# A minibinder against dynein light chain

The site on dynein light chain poses a problem of mixed chemistry. A binder has to cover a helix rich in greasy side chains, reach the aromatic residues beside it, and accommodate the polar and charged groups at its ends.

Target sequence: MSTESKILVRNVDMSEEMHHEAIECATQALEKYNIEKDIAAYIKREFDKKYGPTWHCVVGRNFGSYVTHELWTAVIVILRGNVKTKHFIYFYHDKIAILLFKSG

Starting binder, 83 residues: SKKARLKRFAIKFVLEFEDFLRENGYDPENISNKDVERMFNKFVKKVRKEGDKDLLYLIKDAEGYAPFSAAYFFEYLILVLLQ

The predicted pose of the binder on its target:
């Protein structure tokens, strides 16, 4: 019997290539790091490198209660700044929520 | 359309919630998790009491998306604003 991580995509507006890269990159980050800040920094750095700046990444455990501030900040950035279309994903890797988007 | 209407209502919610935060002594751009959750719940109670039809419609639609909480509602707003 295989044991697989569960990916639950809540919303995506990305190319198919970028979508798969986000999931793969998150998998690699979770293999290397246990602290949410370090996981988020890894994913941001890889996406800045591969797709150009400026990416933002929010990582949280436990259904968002510890990332409410970060989600509100994302709302403000989206309203006030131009989030680049086709450069957004929000998904769960098991119980870890990952929001990744590019601002222009 | 429903999509365009929800986007307008989402913009209205965000602008009014920012004002609500400022009125209560908070900087919308620098607020703790605990405080933003508490203020969100207070603001939603105010909206329900005052009966703003635009914001109530938005809240009802959000309740169909996910369990109602500050975090899920902000996620919902992100989805509406980007679509």
């Amino acid at each position: 019997m295989s044991t697989e991580s569960k990916i639950l995509v809540r919303n995506v507006d990305m190319s198919e290539e970028m979508h798969h890269e986000a999931i793969e990159c998150a998998t690699q980050a979770l293999e290397k790091y246990n602290i949410e800040k370090d996981i988020a920094a890894y994913i941001k750095r890889e996406f800045d490198k591969k797709y150009g700046p400026t990416w933002h990444c929010v990582v949280g455990r436990n259904f968002g209660s510890y990332v409410t501030h970060e989600l509100w900040t994302a709302v403000i950035v989206i309203l006030r700044g131009n989030v680049k279309t086709k450069h957004f994903i929000y998904f769960y890797h098991d119980k870890i929520a990952i929001l990744l988007f590019k601002s222009g | 359309s429903k999509k365009a209407r929800l986007k307008r209502f989402a913009i209205k919610f965000v602008l009014e919630f920012e004002d609500f935060l400022r009125e209560n002594g908070y900087d919308p751009e620098n607020i703790s998790n605990k405080d933003v959750e508490r203020m969100f719940n207070k603001f939603v109670k105010k909206v329900r009491k005052e009966g703003d039809k635009d914001l109530l419609y938005l809240i009802k639609d959000a309740e169909g998306y996910a369990p109602f909480s500050a975090a899920y509602f902000f996620e919902y707003l992100i989805l509406v604003l980007l679509q």

The target helix runs from T68 to R80. At the start, binder helix 1 lies against its W72, V75 and L79, while helix 2 and the preceding loop form hydrogen bonds around T68 and H69. Binder helix 4 meets both the target helix and the strand residues N11, F88 and Y90.

Every structure and binding outcome here comes from computation, not experiment. Each variant makes one or more swaps in the reference, the best binder so far, and is compared with it.

## 1. P28->K and L81->F

With P28->K in the binder's loop and L81->F in helix 4, predicted binding is about the same. The backbone hydrogen bond from position 28 moves from target W72 to H69, and the phenylalanine reaches target L79 as well as I78. Meanwhile, binder E29 loses its salt bridge to target R80 and binder N33 its bond to the T68 backbone. Gains and losses may cancel. Neither swap is kept.

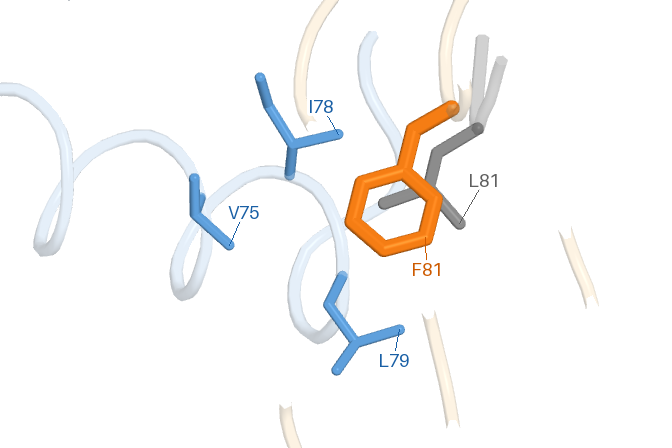
L81->F beside target V75, I78 and L79, with the old side chain gray, the new one orange and target residues blue. Each close-up shows one of several predicted models, with close polar atoms joined by dashes; a bond that most other predictions lack is treated as absent in the text.

## 2. R22->Y

R22->Y, in helix 1, leaves the ranking essentially unchanged. The arginine sits near target R80, pairing two positive charges, whereas the neutral tyrosine only grazes it. Any repulsion here appears to cost little, and R22 stays.

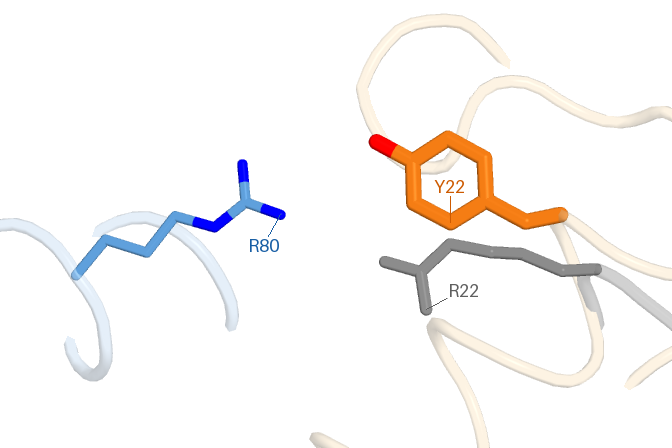
R22->Y with target R80.

## 3. A71->D and I78->W

The variant combining A71->D and I78->W in helix 4 ranks lower and is dropped. In the reference, binder A71 lightly brushes target G64, T68 and L71, and binder I78 nestles among target V75, I78 and F88. The variant cannot be placed reliably, so its contacts are unknown. A charge in close quarters or an oversized ring could each disrupt the fit.

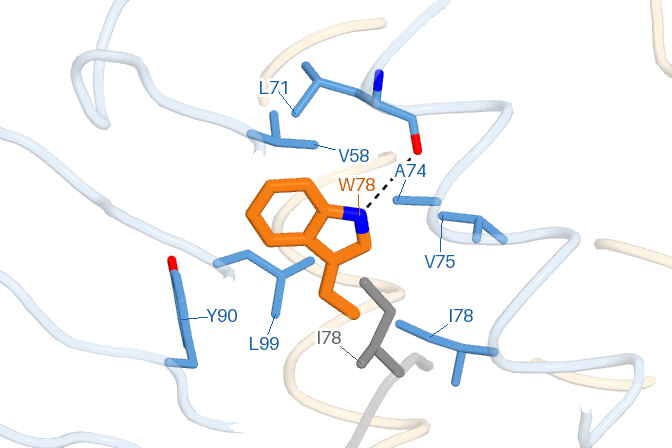
I78->W with target V58, L71, A74, V75, I78, Y90 and L99.

## 4. Y72->W and I78->Q

Predicted binding is weaker with Y72->W and I78->Q, both in helix 4. The tryptophan, like the tyrosine, only skims target F63. The glutamine hydrogen-bonds to the target's L71 backbone and touches A74, V75 and I78, but gives up F88. Binder L82 also loses target V83. A polar amide in a greasy hollow is a plausible cause, though the swaps are not separated. Both are discarded.

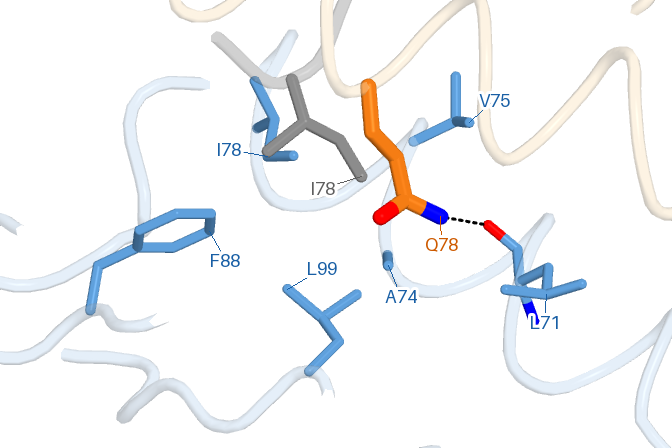
I78->Q among target L71, A74, V75, I78, F88 and L99.

## 5. F17->M, E29->D and Y72->M

Together, F17->M in helix 1, E29->D in the loop and Y72->M in helix 4 make no clear difference to rank. Binder M17 still rests on target W72, and M72 settles against target F63. The shorter aspartate keeps the salt bridge to target R80 but loses the packing against it. The main interactions survive, and the reference stands.

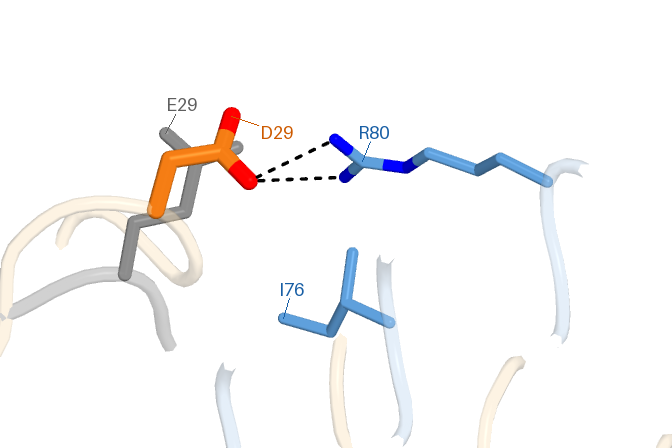
E29->D near target I76 and R80.

## 6. R22->E and S69->N

R22->E in helix 1 and S69->N in a loop leave predicted binding level with the reference. Reversing the charge could in principle attract target R80, but the glutamate forms no lasting contact. Binder position 69 stays clear of the target with either side chain. Neither swap is retained.

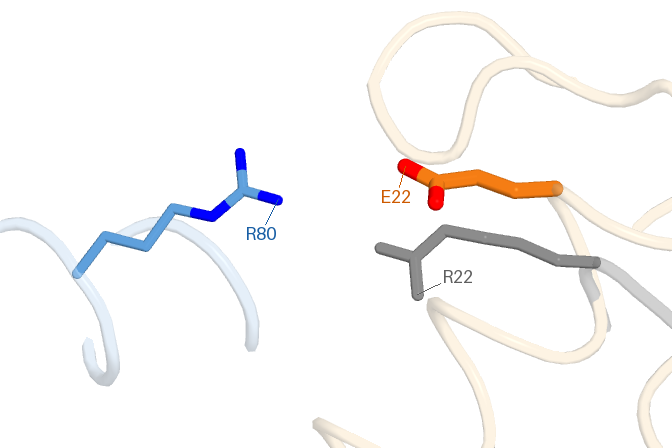
R22->E with target R80.

## 7. E18->F and I31->L

This variant carries E18->F in helix 1 and I31->L in the loop, and it ranks about the same. Position 18 trades its contact with target W72 and its salt bridge to R80 for packing against I76, perhaps an even exchange. Position 31 bonds to target H69 through the backbone, which leucine does equally well. The reference is unchanged.

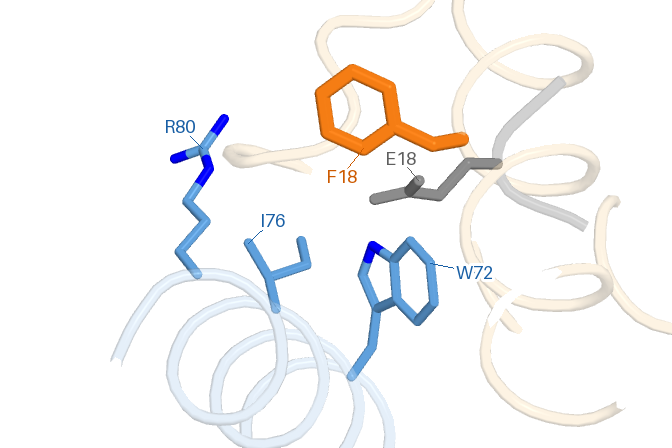
E18->F beside target W72, I76 and R80.

## 8. F17->Y

Predicted binding holds steady with F17->Y in helix 1. Either ring lies against target W72, and the added hydroxyl makes no new hydrogen bond to the target. Binder Y72 moves onto target F63 without evident benefit. F17 remains.

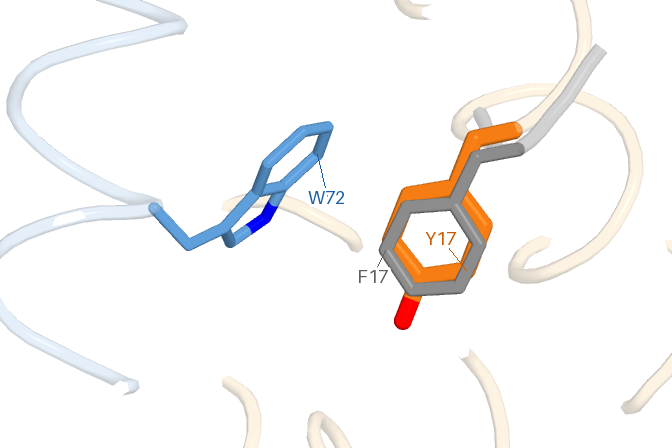
F17->Y against target W72.

## 9. F17->Y and E18->V

Pairing F17->Y with E18->V in helix 1 produces a tie in rank. Both new residues touch target W72, and binder I78 picks up target L71. Valine cannot form the salt bridge to target R80, which again suggests that this charge pair is dispensable. The swaps are not adopted.

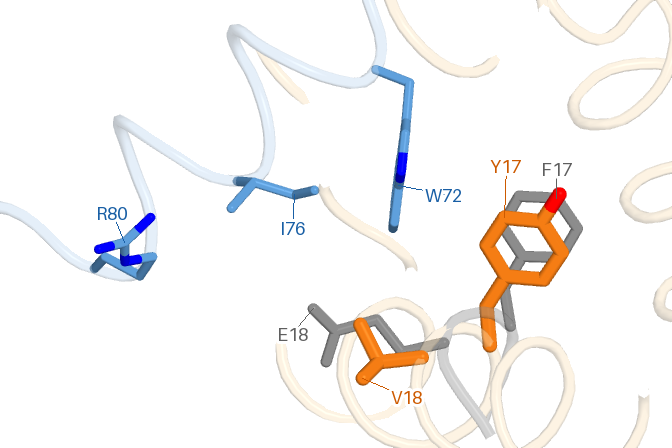
E18->V and F17->Y with target W72, I76 and R80.

## 10. E75->L

With E75->L in helix 4, predicted binding is stronger. The glutamate lies against target Y90 with no salt bridge to satisfy its charge. Leucine keeps Y90 and adds target F63, while binder I78 gains target L71. That last contact also appears in variant 9 without benefit, so the likelier explanation is a hydrocarbon side chain suiting the aromatic rings. This variant becomes the reference.

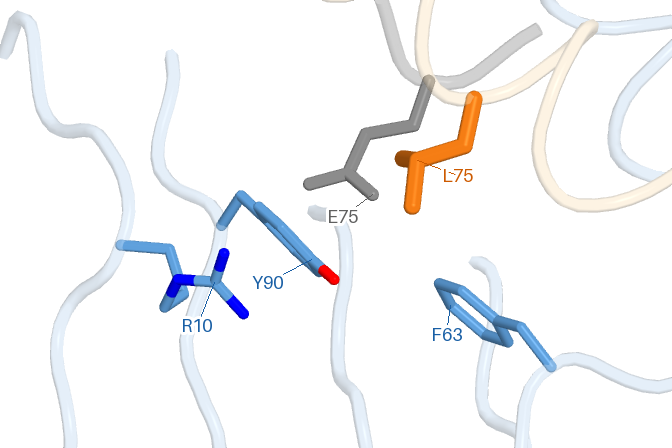
E75->L with target R10, F63 and Y90.

## 11. L79->H

L79->H, in helix 4, ranks far lower. In the reference, the leucine touches target N11 and F88. Histidine keeps N11 but exchanges F88 for Y90. Binder I78 also loses target L71, and binder I31 its backbone bond to H69. A rigid, polar ring probably fits this strand surface poorly and unsettles the wider interface. L79 stays.

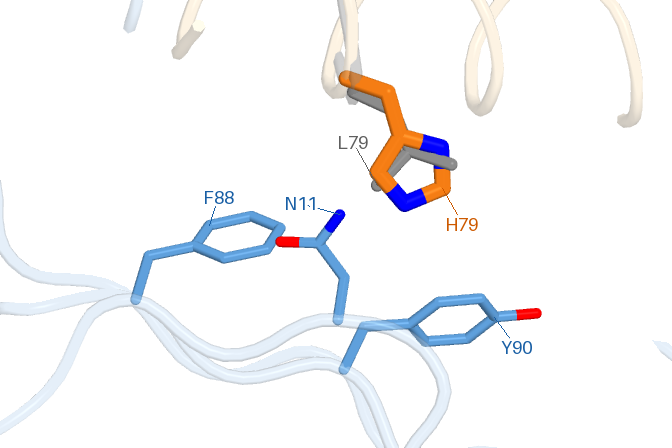
L79->H beside target N11, F88 and Y90.

## 12. V14->A and L82->M

Combining V14->A in helix 1 with L82->M in helix 4 makes predicted binding stronger. Alanine keeps target L79 but loses W72 and V75. Methionine meets the same target residues as leucine: I78, V83 and F88. Elsewhere, binder I78 gains target F88 and binder N33 bonds to the Y66 backbone, while binder I31 loses its bond to H69. A smaller residue and a more flexible one may let the helices seat better, but neither can be credited alone. Both are carried forward.

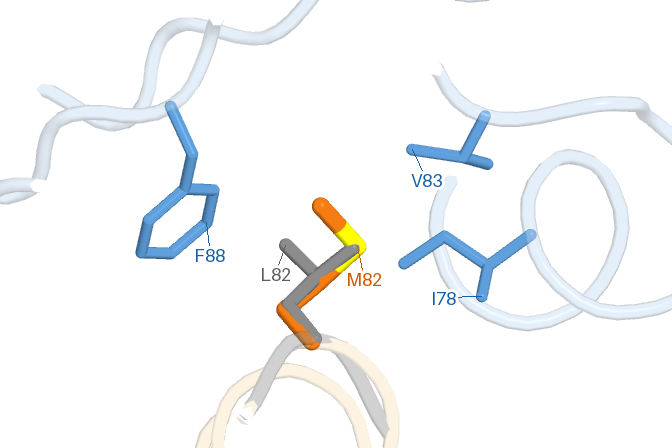
L82->M among target I78, V83 and F88.

## 13. F9->N and I31->T

The ranking hardly moves with F9->N in helix 1 and I31->T in the loop. Position 9 does not engage the target in either form. Binder I31 now only brushes target H69 and W72, and threonine restores the backbone hydrogen bond to H69. That bond seems to add little, and neither swap is kept.

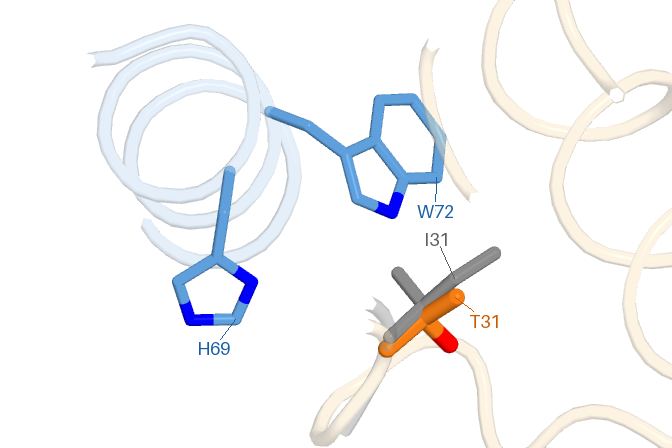
I31->T near target H69 and W72.

## 14. R22->E and I31->T

R22->E in helix 1, alongside I31->T in the loop, gives comparable predicted binding. The like-charge pairing with target R80 disappears, the backbone bond to H69 returns, and binder A14 reaches target W72. These look favorable but bring no clear gain, so the reference stands.

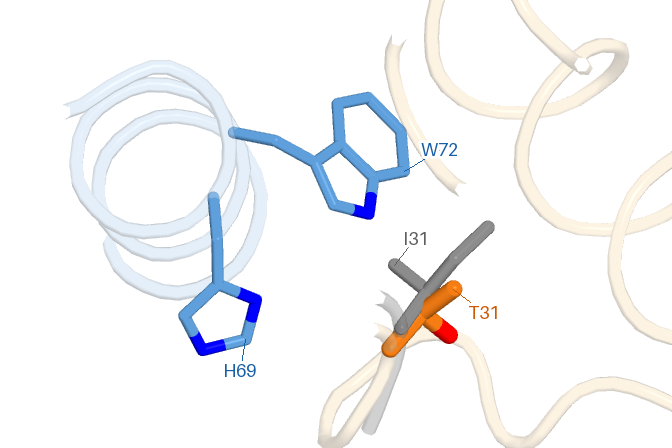
I31->T with target H69 and W72.

## 15. R38->K

The variant with R38->K in helix 2 ranks alongside the reference. The positive charge is conserved, and neither side chain stays in contact with the target. The swap is set aside.

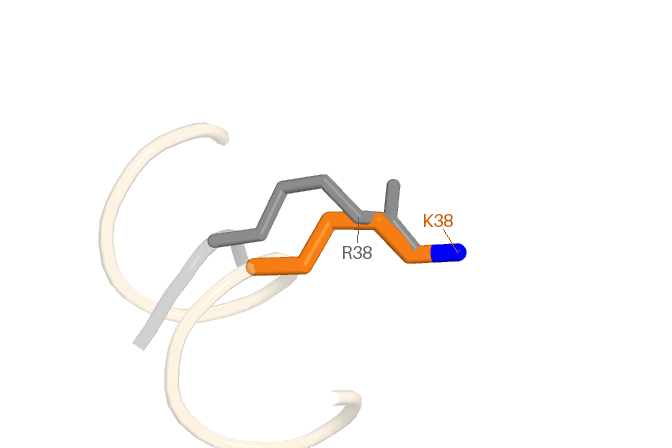
R38->K, with no target residue close enough to be drawn.

## 16. L21->M, R38->K and P67->K

L21->M in helix 1, R38->K in helix 2 and P67->K in a loop together rank higher. Methionine takes over leucine's contact with target W72, and neither lysine engages the target. Binder A14 gains W72, but it also does so in variant 14 to no advantage. The contacts therefore do not explain the result. Since R38->K alone is neutral, methionine's flexibility or the loss of the loop proline may matter. All three swaps are kept.

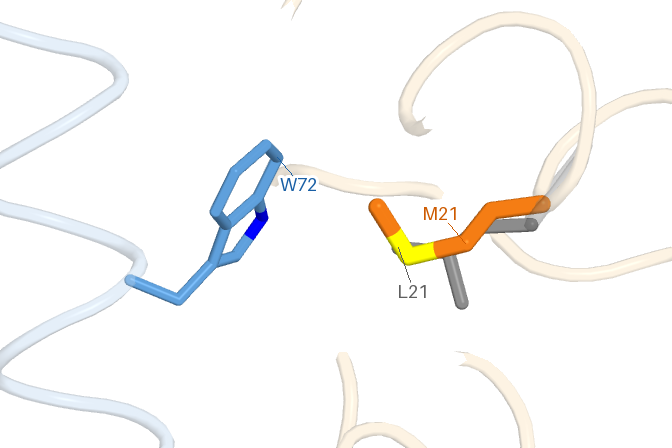
L21->M against target W72.

## The resulting design

Variant 16 is the best overall. It ranks far higher than the start, and its interface is predicted with confidence. It carries V14->A, L21->M, R38->K, P67->K, E75->L and L82->M.

Final binder: SKKARLKRFAIKFALEFEDFMRENGYDPENISNKDVEKMFNKFVKKVRKEGDKDLLYLIKDAEGYAKFSAAYFFLYLILVLMQ

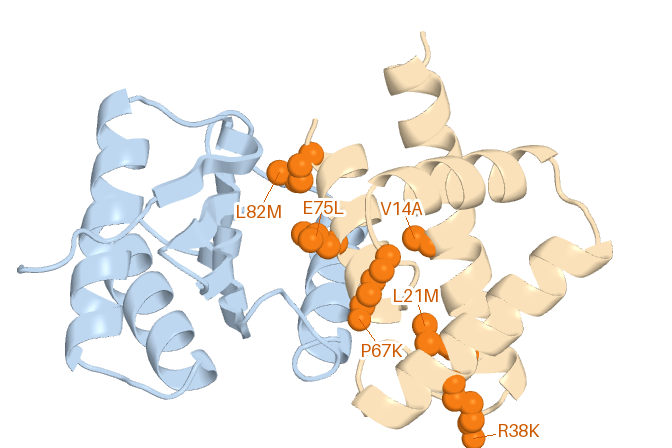
The whole final complex, with the target pale blue, the binder pale orange and side chains that differ from the start as orange spheres.

## What this target wants

The predictions favor a nonpolar face on binder helix 4. Position 75 does better with leucine than glutamate against target F63 and Y90. Isoleucine at 78 fills the hollow between the target helix and F88, leucine at 79 covers target N11, F88 and Y90, and methionine at 82 meets target I78, V83 and F88. Avoid histidine at 79. Tryptophan or glutamine at 78 is also suspect, though each is tested only with a second swap.

Target W72 is surrounded by the binder's nonpolar A14, F17, M21, V36 and F74. Position 17 tolerates tyrosine or methionine, and a small residue can serve at 14. Binder N33 and E37 supply hydrogen bonds around target Y66, T68 and H69, although no variant tests them.

Charge tuning near target R80 brings no predicted gain. The salt bridge from either binder E18 or E29 can be lost in variants that hold their rank, and replacing R22 changes little. The predictions instead favor well-fitted hydrophobic side chains where the target's helix meets its strands.